# Designing a minibinder for HEAT repeat-containing taxis protein F

The binder covers a mostly helical surface on HEAT repeat-containing taxis protein F from Methanocorpusculum. Aromatic side chains run across this surface, interspersed with many lysines and arginines and a few acidic residues.

Target sequence: MISIPPEYLILLRSKDKEDRRLAAEKLGAAGPAAIEAVRSLLTDPEWRLRYCAAEIIGFTAEPAGIPLLTPLLSDEKDHVRYMAVKSLGRCGTMELEPVISPMLNDENPFVRRIAAWVLSGWKI

The binder is an 80-residue miniprotein that meets the target with two helices.

Starting sequence: MTIEELEERIEELKQMLKDLKEMIKEIKRDRQKLIDLGSDSLGIDYFIDDLADDIKNSKERYARLERMLAEAKRQYEAKR

Co-folded model of the target and the binder:
């Protein structure tokens, strides 16, 4: 049984941005175990936790993250949509182009920019 | 990793850094316009901070790959 040190889960709630980023990187390095550890956060009422879960799944770069991240492309919070696009870029390949391309029309300009960046990276 | 693979990864990182820096410049240029249209300034800065972290991490990776390339070249020359 692979376990995640609980201190990193606590750090995701820290007010310090560097603490949250460190925790996300460390959790992401745990690969598939990290995906399971943060799955429930993807539907948390607090958008910052949904954002962190998306980021962690992206850091794993595992294709298993794709079906978990895809619903977040319709999240109410623009930061969550942004991170879902970015993380799908890390987990997926150009086969996701039809999933990402509609985000070029997102109401939020940062979501549009990260979508363009992800699509550009896949074109070589 | 071979010398050629390291060189390719380094070139990819250089391009990624260039793209990230341009994206930040565009966001900073547009920041006031976005605020005037109703965007929250702390929310915009949250996006800028994320991109800045990517730049920092990419610079660290670039430095690491450069050291690995130099070592690989030394090992190749030592075998000749």

In the starting design, helix 1 lies against the target's Phe110, Arg113 and Trp117. Helix 2 places aromatic rings near target His79 and aspartates opposite target Lys17, Arg21, Lys86 and Arg90.

All structures and binding changes described here are computed predictions, not measurements. Each mutant is made from, and compared with, the best design so far, called the template.

## 1. I44L/F47M

The I44L/F47M mutant is disfavored by the calculation, and the starting design remains the template. On binder helix 2, Ile44 rests against target Phe110, while Phe47 sits among target Asp78, His79, Tyr82 and Phe110. The mutant cannot be placed reliably on the target, so its contacts are unknown. A flexible methionine may fill this aromatic site less well than a ring, but the leucine could also be responsible.

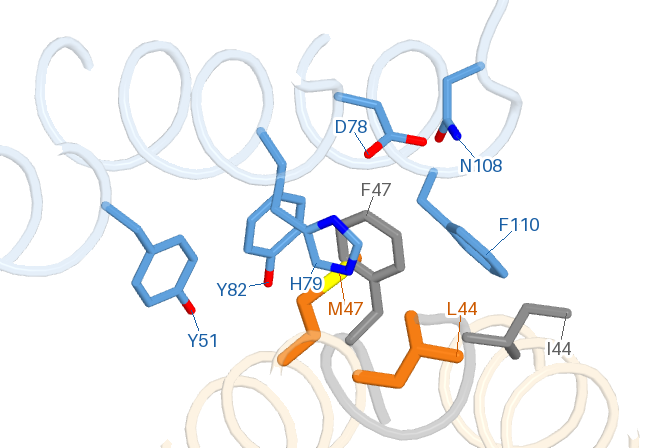
F47M and I44L near target His79, Tyr82 and Phe110, with old side chains in gray, new ones in orange and target residues in blue. Throughout, dashed lines are the polar contacts of just the one model drawn; some don't hold up in repeat predictions, and the text doesn't count them.

## 2. D45L/F47W

The calculation strongly favors D45L/F47W, which becomes the template. Binder position 45 makes no lasting target contact as either aspartate or leucine. Trp47 keeps the neighbors of the phenylalanine and adds a hydrogen bond to target His79, which a phenyl ring cannot supply. Elsewhere, binder Met23 reaches target Phe110 as binder Leu34 leaves it, and binder Leu37 and Ser39 engage target Pro109 and Asp78. The new hydrogen bond at 47 plausibly helps, although the two replacements are not tested separately.

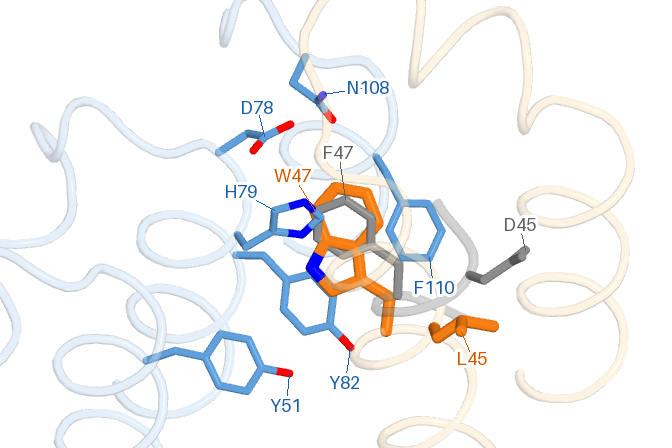
F47W and D45L, shown with target Asp78, His79, Tyr82 and Phe110.

## 3. M16A/W47H

M16A/W47H is strongly favored and becomes the template, with Leu45 carried along. On helix 1, Ala16 gives up the methionine's contact with target Trp117. The compact His47 leaves target Tyr82 but stays against Phe110 and hydrogen-bonds to both Asp78 and His79 of the target.

The whole binder also shifts: its Ile27 now lies against target Arg113, its Asp30 forms a salt bridge with that arginine, and its Leu34 returns to target Phe110. The smaller side chains may permit a better overall fit, but neither can be credited alone.

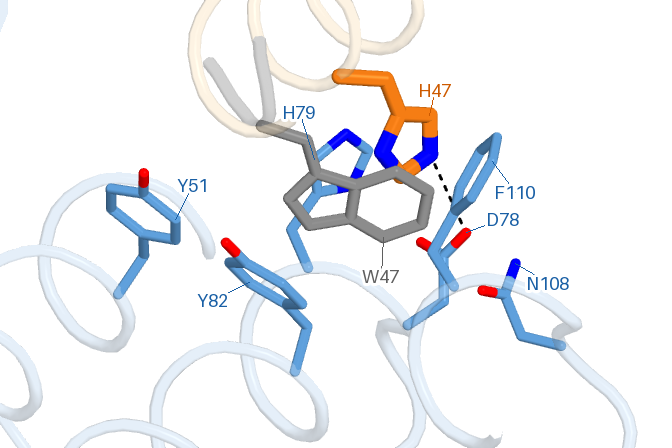
W47H among target Asp78, His79, Tyr82 and Phe110.

## 4. D50N/L65F

The calculation is indifferent to D50N/L65F, so the template stands. On helix 2, Asn50 preserves the aspartate's hydrogen bond to target Tyr51 and its packing with target Tyr51 and Tyr82, but has no charge to pair with target Lys17. Binder Phe65 touches target Ile124, as the leucine does. The salt bridge at 50 appears dispensable, although new helix 1 contacts with Ile124 could mask a cost.

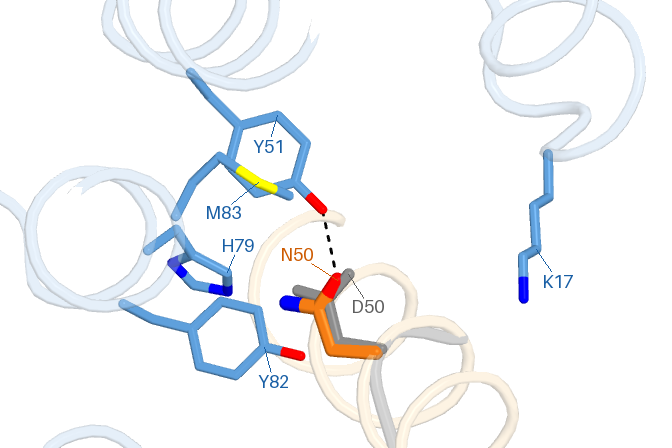
D50N beside target Lys17, Tyr51 and Tyr82.

## 5. E26W/R61W

E26W/R61W is heavily disfavored and is set aside. In the template, Glu26 on helix 1 only grazes target Arg113. Arg61 on helix 2 does much more, lying against target Trp117 and Ile124 and hydrogen-bonding to target Ser120 and the Trp117 backbone. A rigid indole is unlikely to reproduce that network. This remains an inference, because the mutant has no dependable predicted placement and Trp26 may contribute.

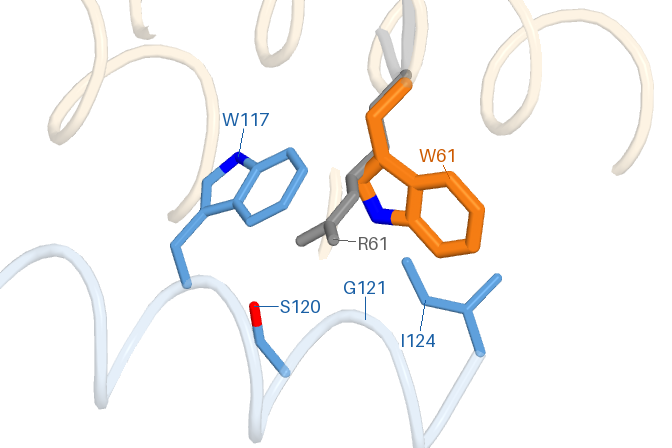
R61W laid onto the template's pose, with target Trp117, Ser120, Gly121 and Ile124.

## 6. I35K/D53E

I35K/D53E is neither favored nor disfavored, and the template is kept. Position 35 on helix 1 has no persistent target partner before or after. On helix 2, Glu53 retains salt bridges to target Lys17 and Lys86, while the bridge to target Arg21 becomes a packing contact. Both acids sit near the like charge of target Glu55, so the extra methylene seems to change little in the electrostatic balance.

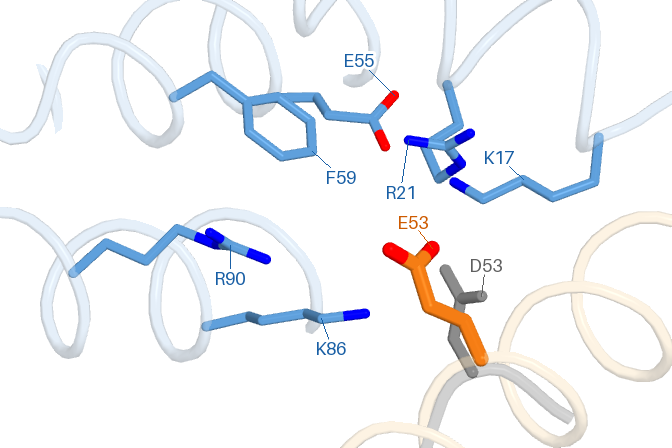
D53E with target Lys17, Arg21, Glu55 and Lys86.

## 7. G43V/S58V

The calculation strongly disfavors G43V/S58V, and neither helix 2 replacement is kept. Binder Val43 preserves the glycine's backbone hydrogen bond to target His79, whereas Val58 trades the serine's hydrogen bond to target Trp117 for nonpolar contact. Binder His47 also loses its bond to target Asp78, and binder Leu34 and Asp50 lose packing against target Phe110 and Tyr51, respectively. Branched side chains at one or both sites may push the helix out of position.

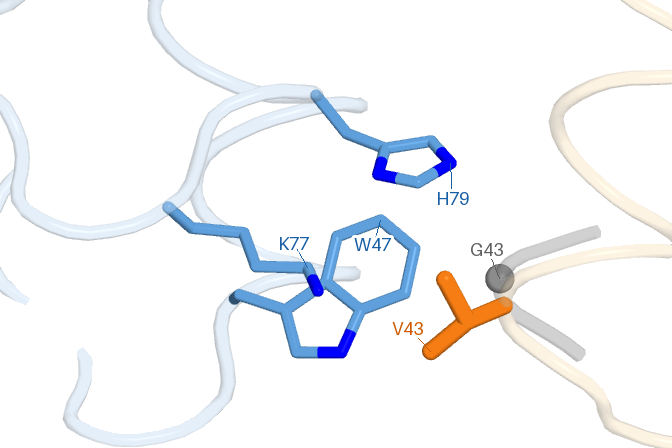
G43V near target Trp47, Lys77 and His79.

## 8. L51Y/S58W

L51Y/S58W is disfavored by a wide margin, leaving the template in place. On helix 2, Tyr51 meets target Phe110 just as the leucine does. Binder Trp58 lies against target Trp117 without the serine's hydrogen bond, and binder Leu42 parts from target Lys15. The larger rings may crowd the interface, but these modest contact changes do not fully explain so large a penalty.

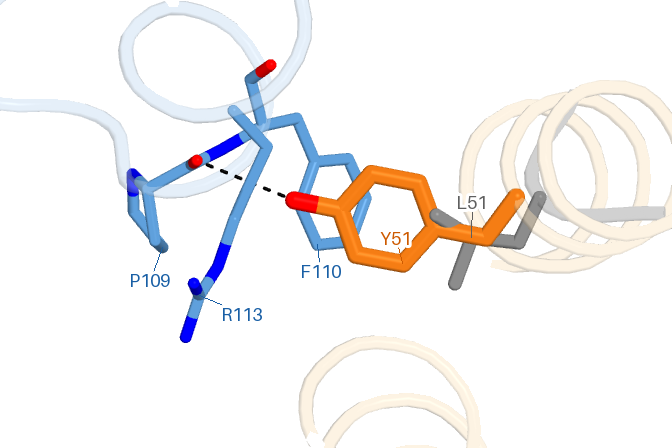
L51Y beside target Pro109, Phe110 and Arg113.

## 9. H47W/D50Q

H47W/D50Q comes out level with the template and is not adopted. Binder Trp47 keeps the hydrogen bond to target His79, loses the one to target Asp78 and regains packing with target Tyr82. Binder Gln50 gives up the salt bridge to target Lys17 but hydrogen-bonds to target Tyr51 and Lys86. Since tryptophan returns here without net cost, the gain in mutant 3 need not come from histidine itself.

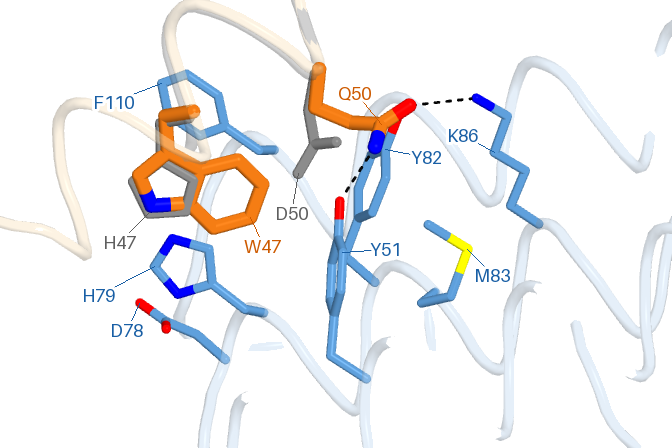
H47W and D50Q with target Tyr51, Asp78, His79, Tyr82 and Lys86.

## 10. L42Q/D53Y

The calculation shows no preference between L42Q/D53Y and the template, which is retained. Early in helix 2, Leu42 contacts target Lys15 and Arg48, whereas Gln42 only brushes the arginine. Binder Tyr53 exchanges the aspartate's salt bridges for a hydrogen bond to target Glu18 and packing along target Arg21. Those contacts, together with the removal of a negative charge near target Glu55, may offset the losses.

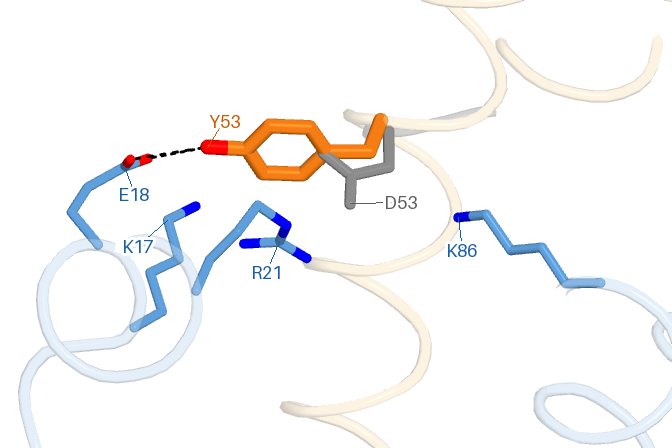
D53Y among target Lys17, Glu18, Arg21 and Lys86.

## 11. L20V/H47S

L20V/H47S is neutral in the calculation and is not carried forward. On helix 1, Val20 loses only the leucine's marginal contact with target Trp117. Binder Ser47 no longer bonds to target Asp78, yet still hydrogen-bonds to target His79 and touches target Phe110. A ring therefore seems optional at 47. What serine, histidine and tryptophan share is a polar group that reaches His79.

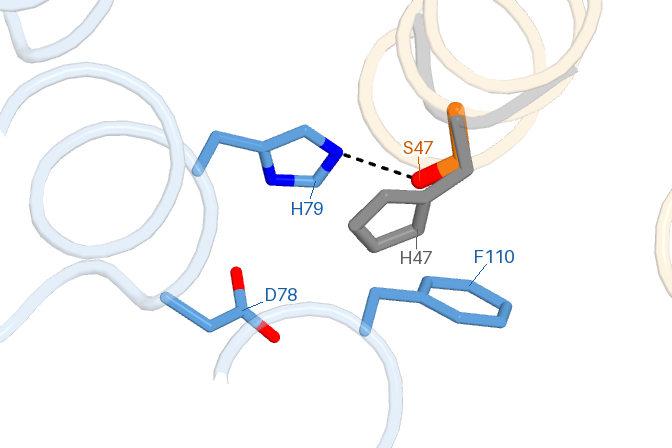
H47S with target Asp78, His79 and Phe110.

## 12. E26W/S58V

E26W/S58V is strongly disfavored by the calculation, and the template is unchanged. Binder Trp26 skims target Phe110 in place of the glutamate's faint contact with target Arg113, and Val58 again replaces the hydrogen bond to target Trp117 with packing. The contacts of helix 1 rearrange: its Met23 leaves Trp117, and its Ile27 and Asp30 lose Arg113. Each replacement has appeared in another strongly disfavored pair, so either or both may be at fault.

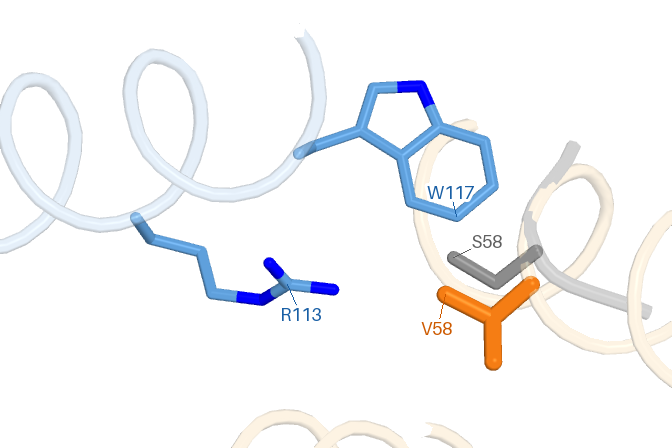
S58V next to target Arg113 and Trp117.

## 13. I27R/L42Y

The calculation sharply disfavors I27R/L42Y, so both replacements are dropped. The template's Ile27 lies against target Arg113, and its Leu42 against target Lys15 and Arg48. An arginine at 27 could repel Arg113, and a tyrosine at 42 could be too bulky. Neither idea can be checked, because the prediction yields no trustworthy arrangement of the complex.

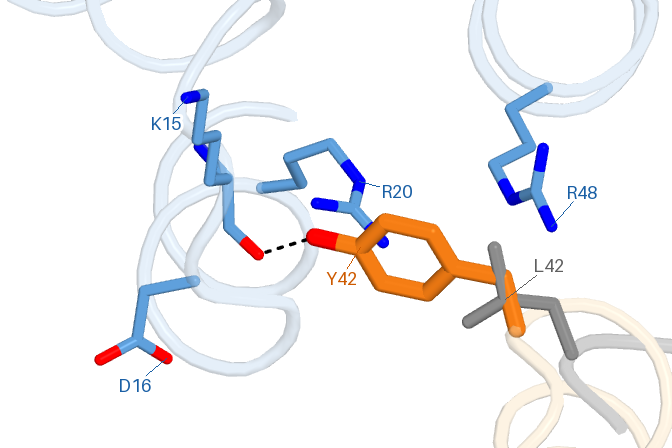
L42Y with target Lys15, Asp16, Arg20 and Arg48.

## 14. I27G/N57T

With I27G/N57T the calculated result is essentially unchanged, and the template stays. Both shorter residues nearly lose their partners, target Arg113 for Gly27 and target Trp117 for Thr57 on helix 2. Binder Asp30 also loses its salt bridge, but binder Leu51 and the backbone of binder Met23 engage Arg113 instead, perhaps in compensation. Simply losing the isoleucine is thus an unlikely explanation for mutant 13.

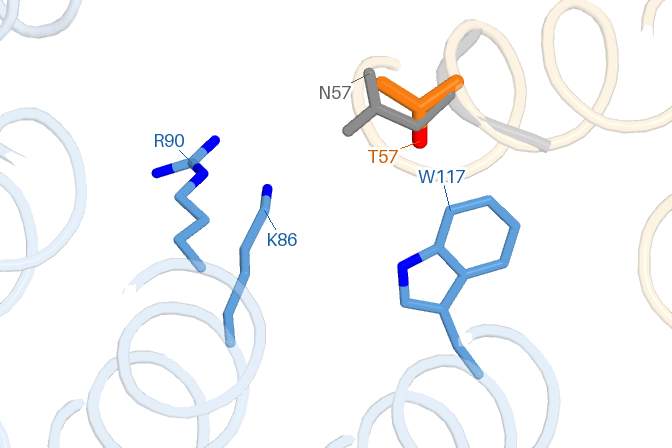
N57T near target Lys86, Arg90 and Trp117.

## 15. D49Q/L65I

The calculation rates D49Q/L65I about equal to the template, and neither helix 2 replacement is retained. Binder Gln49 stays against target Lys17 and replaces the aspartate's salt bridge to target Arg20 with hydrogen bonds to that arginine and the backbone of target Lys15. Binder Ile65 maintains contact with target Ile124, although binder Arg61 loses it. Neutral hydrogen bonds appear able to stand in for the charge pair.

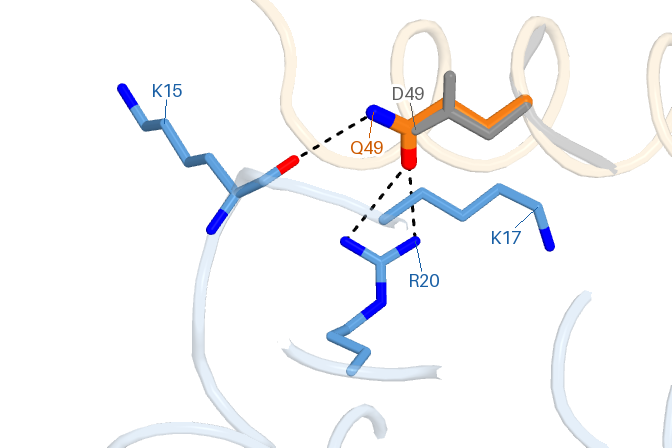
D49Q beside target Lys15, Lys17 and Arg20.

## 16. M23Q/S58F

M23Q/S58F is neither favored nor disfavored by the calculation, so the template holds. On helix 1, Gln23 loses the methionine's packing with target Arg113 and Trp117. Binder Phe58 gives up the serine's hydrogen bond but contacts those same target residues, and may occupy space that the methionine vacates. The hydrogen bond at 58 is therefore not indispensable, and tolerance of bulk there may depend on shape and neighbors.

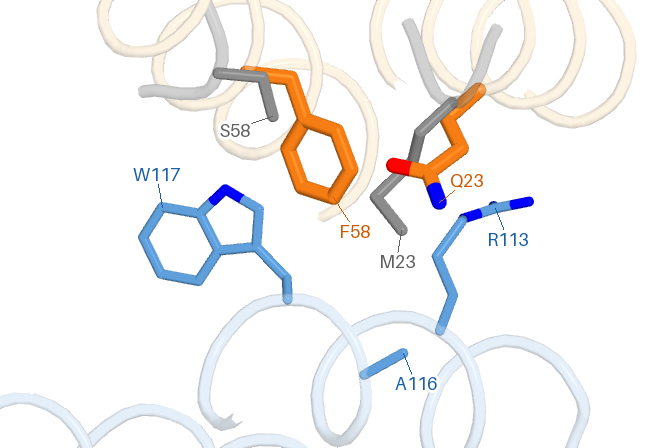
S58F and M23Q with target Arg113, Ala116 and Trp117.

## The resulting design

The best design overall is mutant 3, which carries M16A/D45L/F47H relative to the start and is strongly favored over it by the calculation.

Final sequence: MTIEELEERIEELKQALKDLKEMIKEIKRDRQKLIDLGSDSLGILYHIDDLADDIKNSKERYARLERMLAEAKRQYEAKR

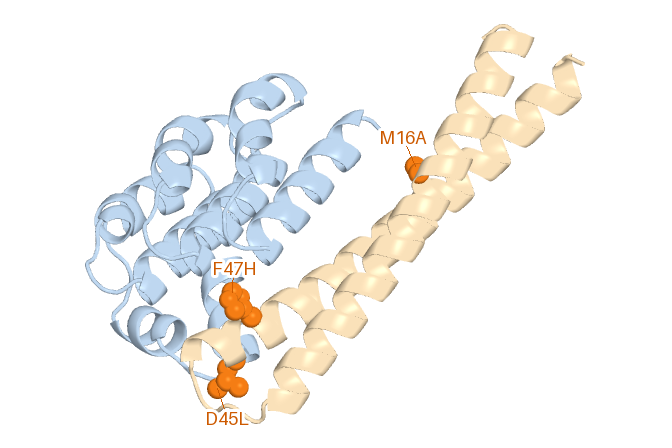
The final complex, with the target in pale blue, the binder in pale orange and side chains that differ from the start as orange spheres.

## What the target wants from a binder

The predictions favor an interface carried mainly by helix 2. At binder position 47 they favor a side chain that hydrogen-bonds to target His79 while touching target Phe110, as histidine, tryptophan and serine do. Nearby, binder Gly43 bonds to His79 through its backbone, and binder Tyr46, which is never varied, lies against target Trp47 and Tyr51.

Binder aspartates 49, 50, 53 and 54 face the target's basic patch. Uncharged hydrogen-bonding residues are tolerated at 49, 50 or 53, though without gain. Farther along, the favored binder presents a small Ser58 and a hydrogen-bonding Arg61 to target Trp117, and a hydrophobic residue at 65 to target Ile124. Helix 1, with a small alanine at 16, adds support around target Phe110 and Arg113 through nonpolar Met23, Ile27 and Leu34 and acidic Asp30.

Because the replacements come in pairs, so do the warnings. The predictions disfavor Leu44 with Met47, and strongly disfavor Trp26 with Trp61, Arg27 with Tyr42, Tyr51 with Trp58, and Val58 with either Val43 or Trp26. Taken together, they favor keeping the binder's polar contacts with target His79 and Trp117, and adding bulk nearby only where there is room for it.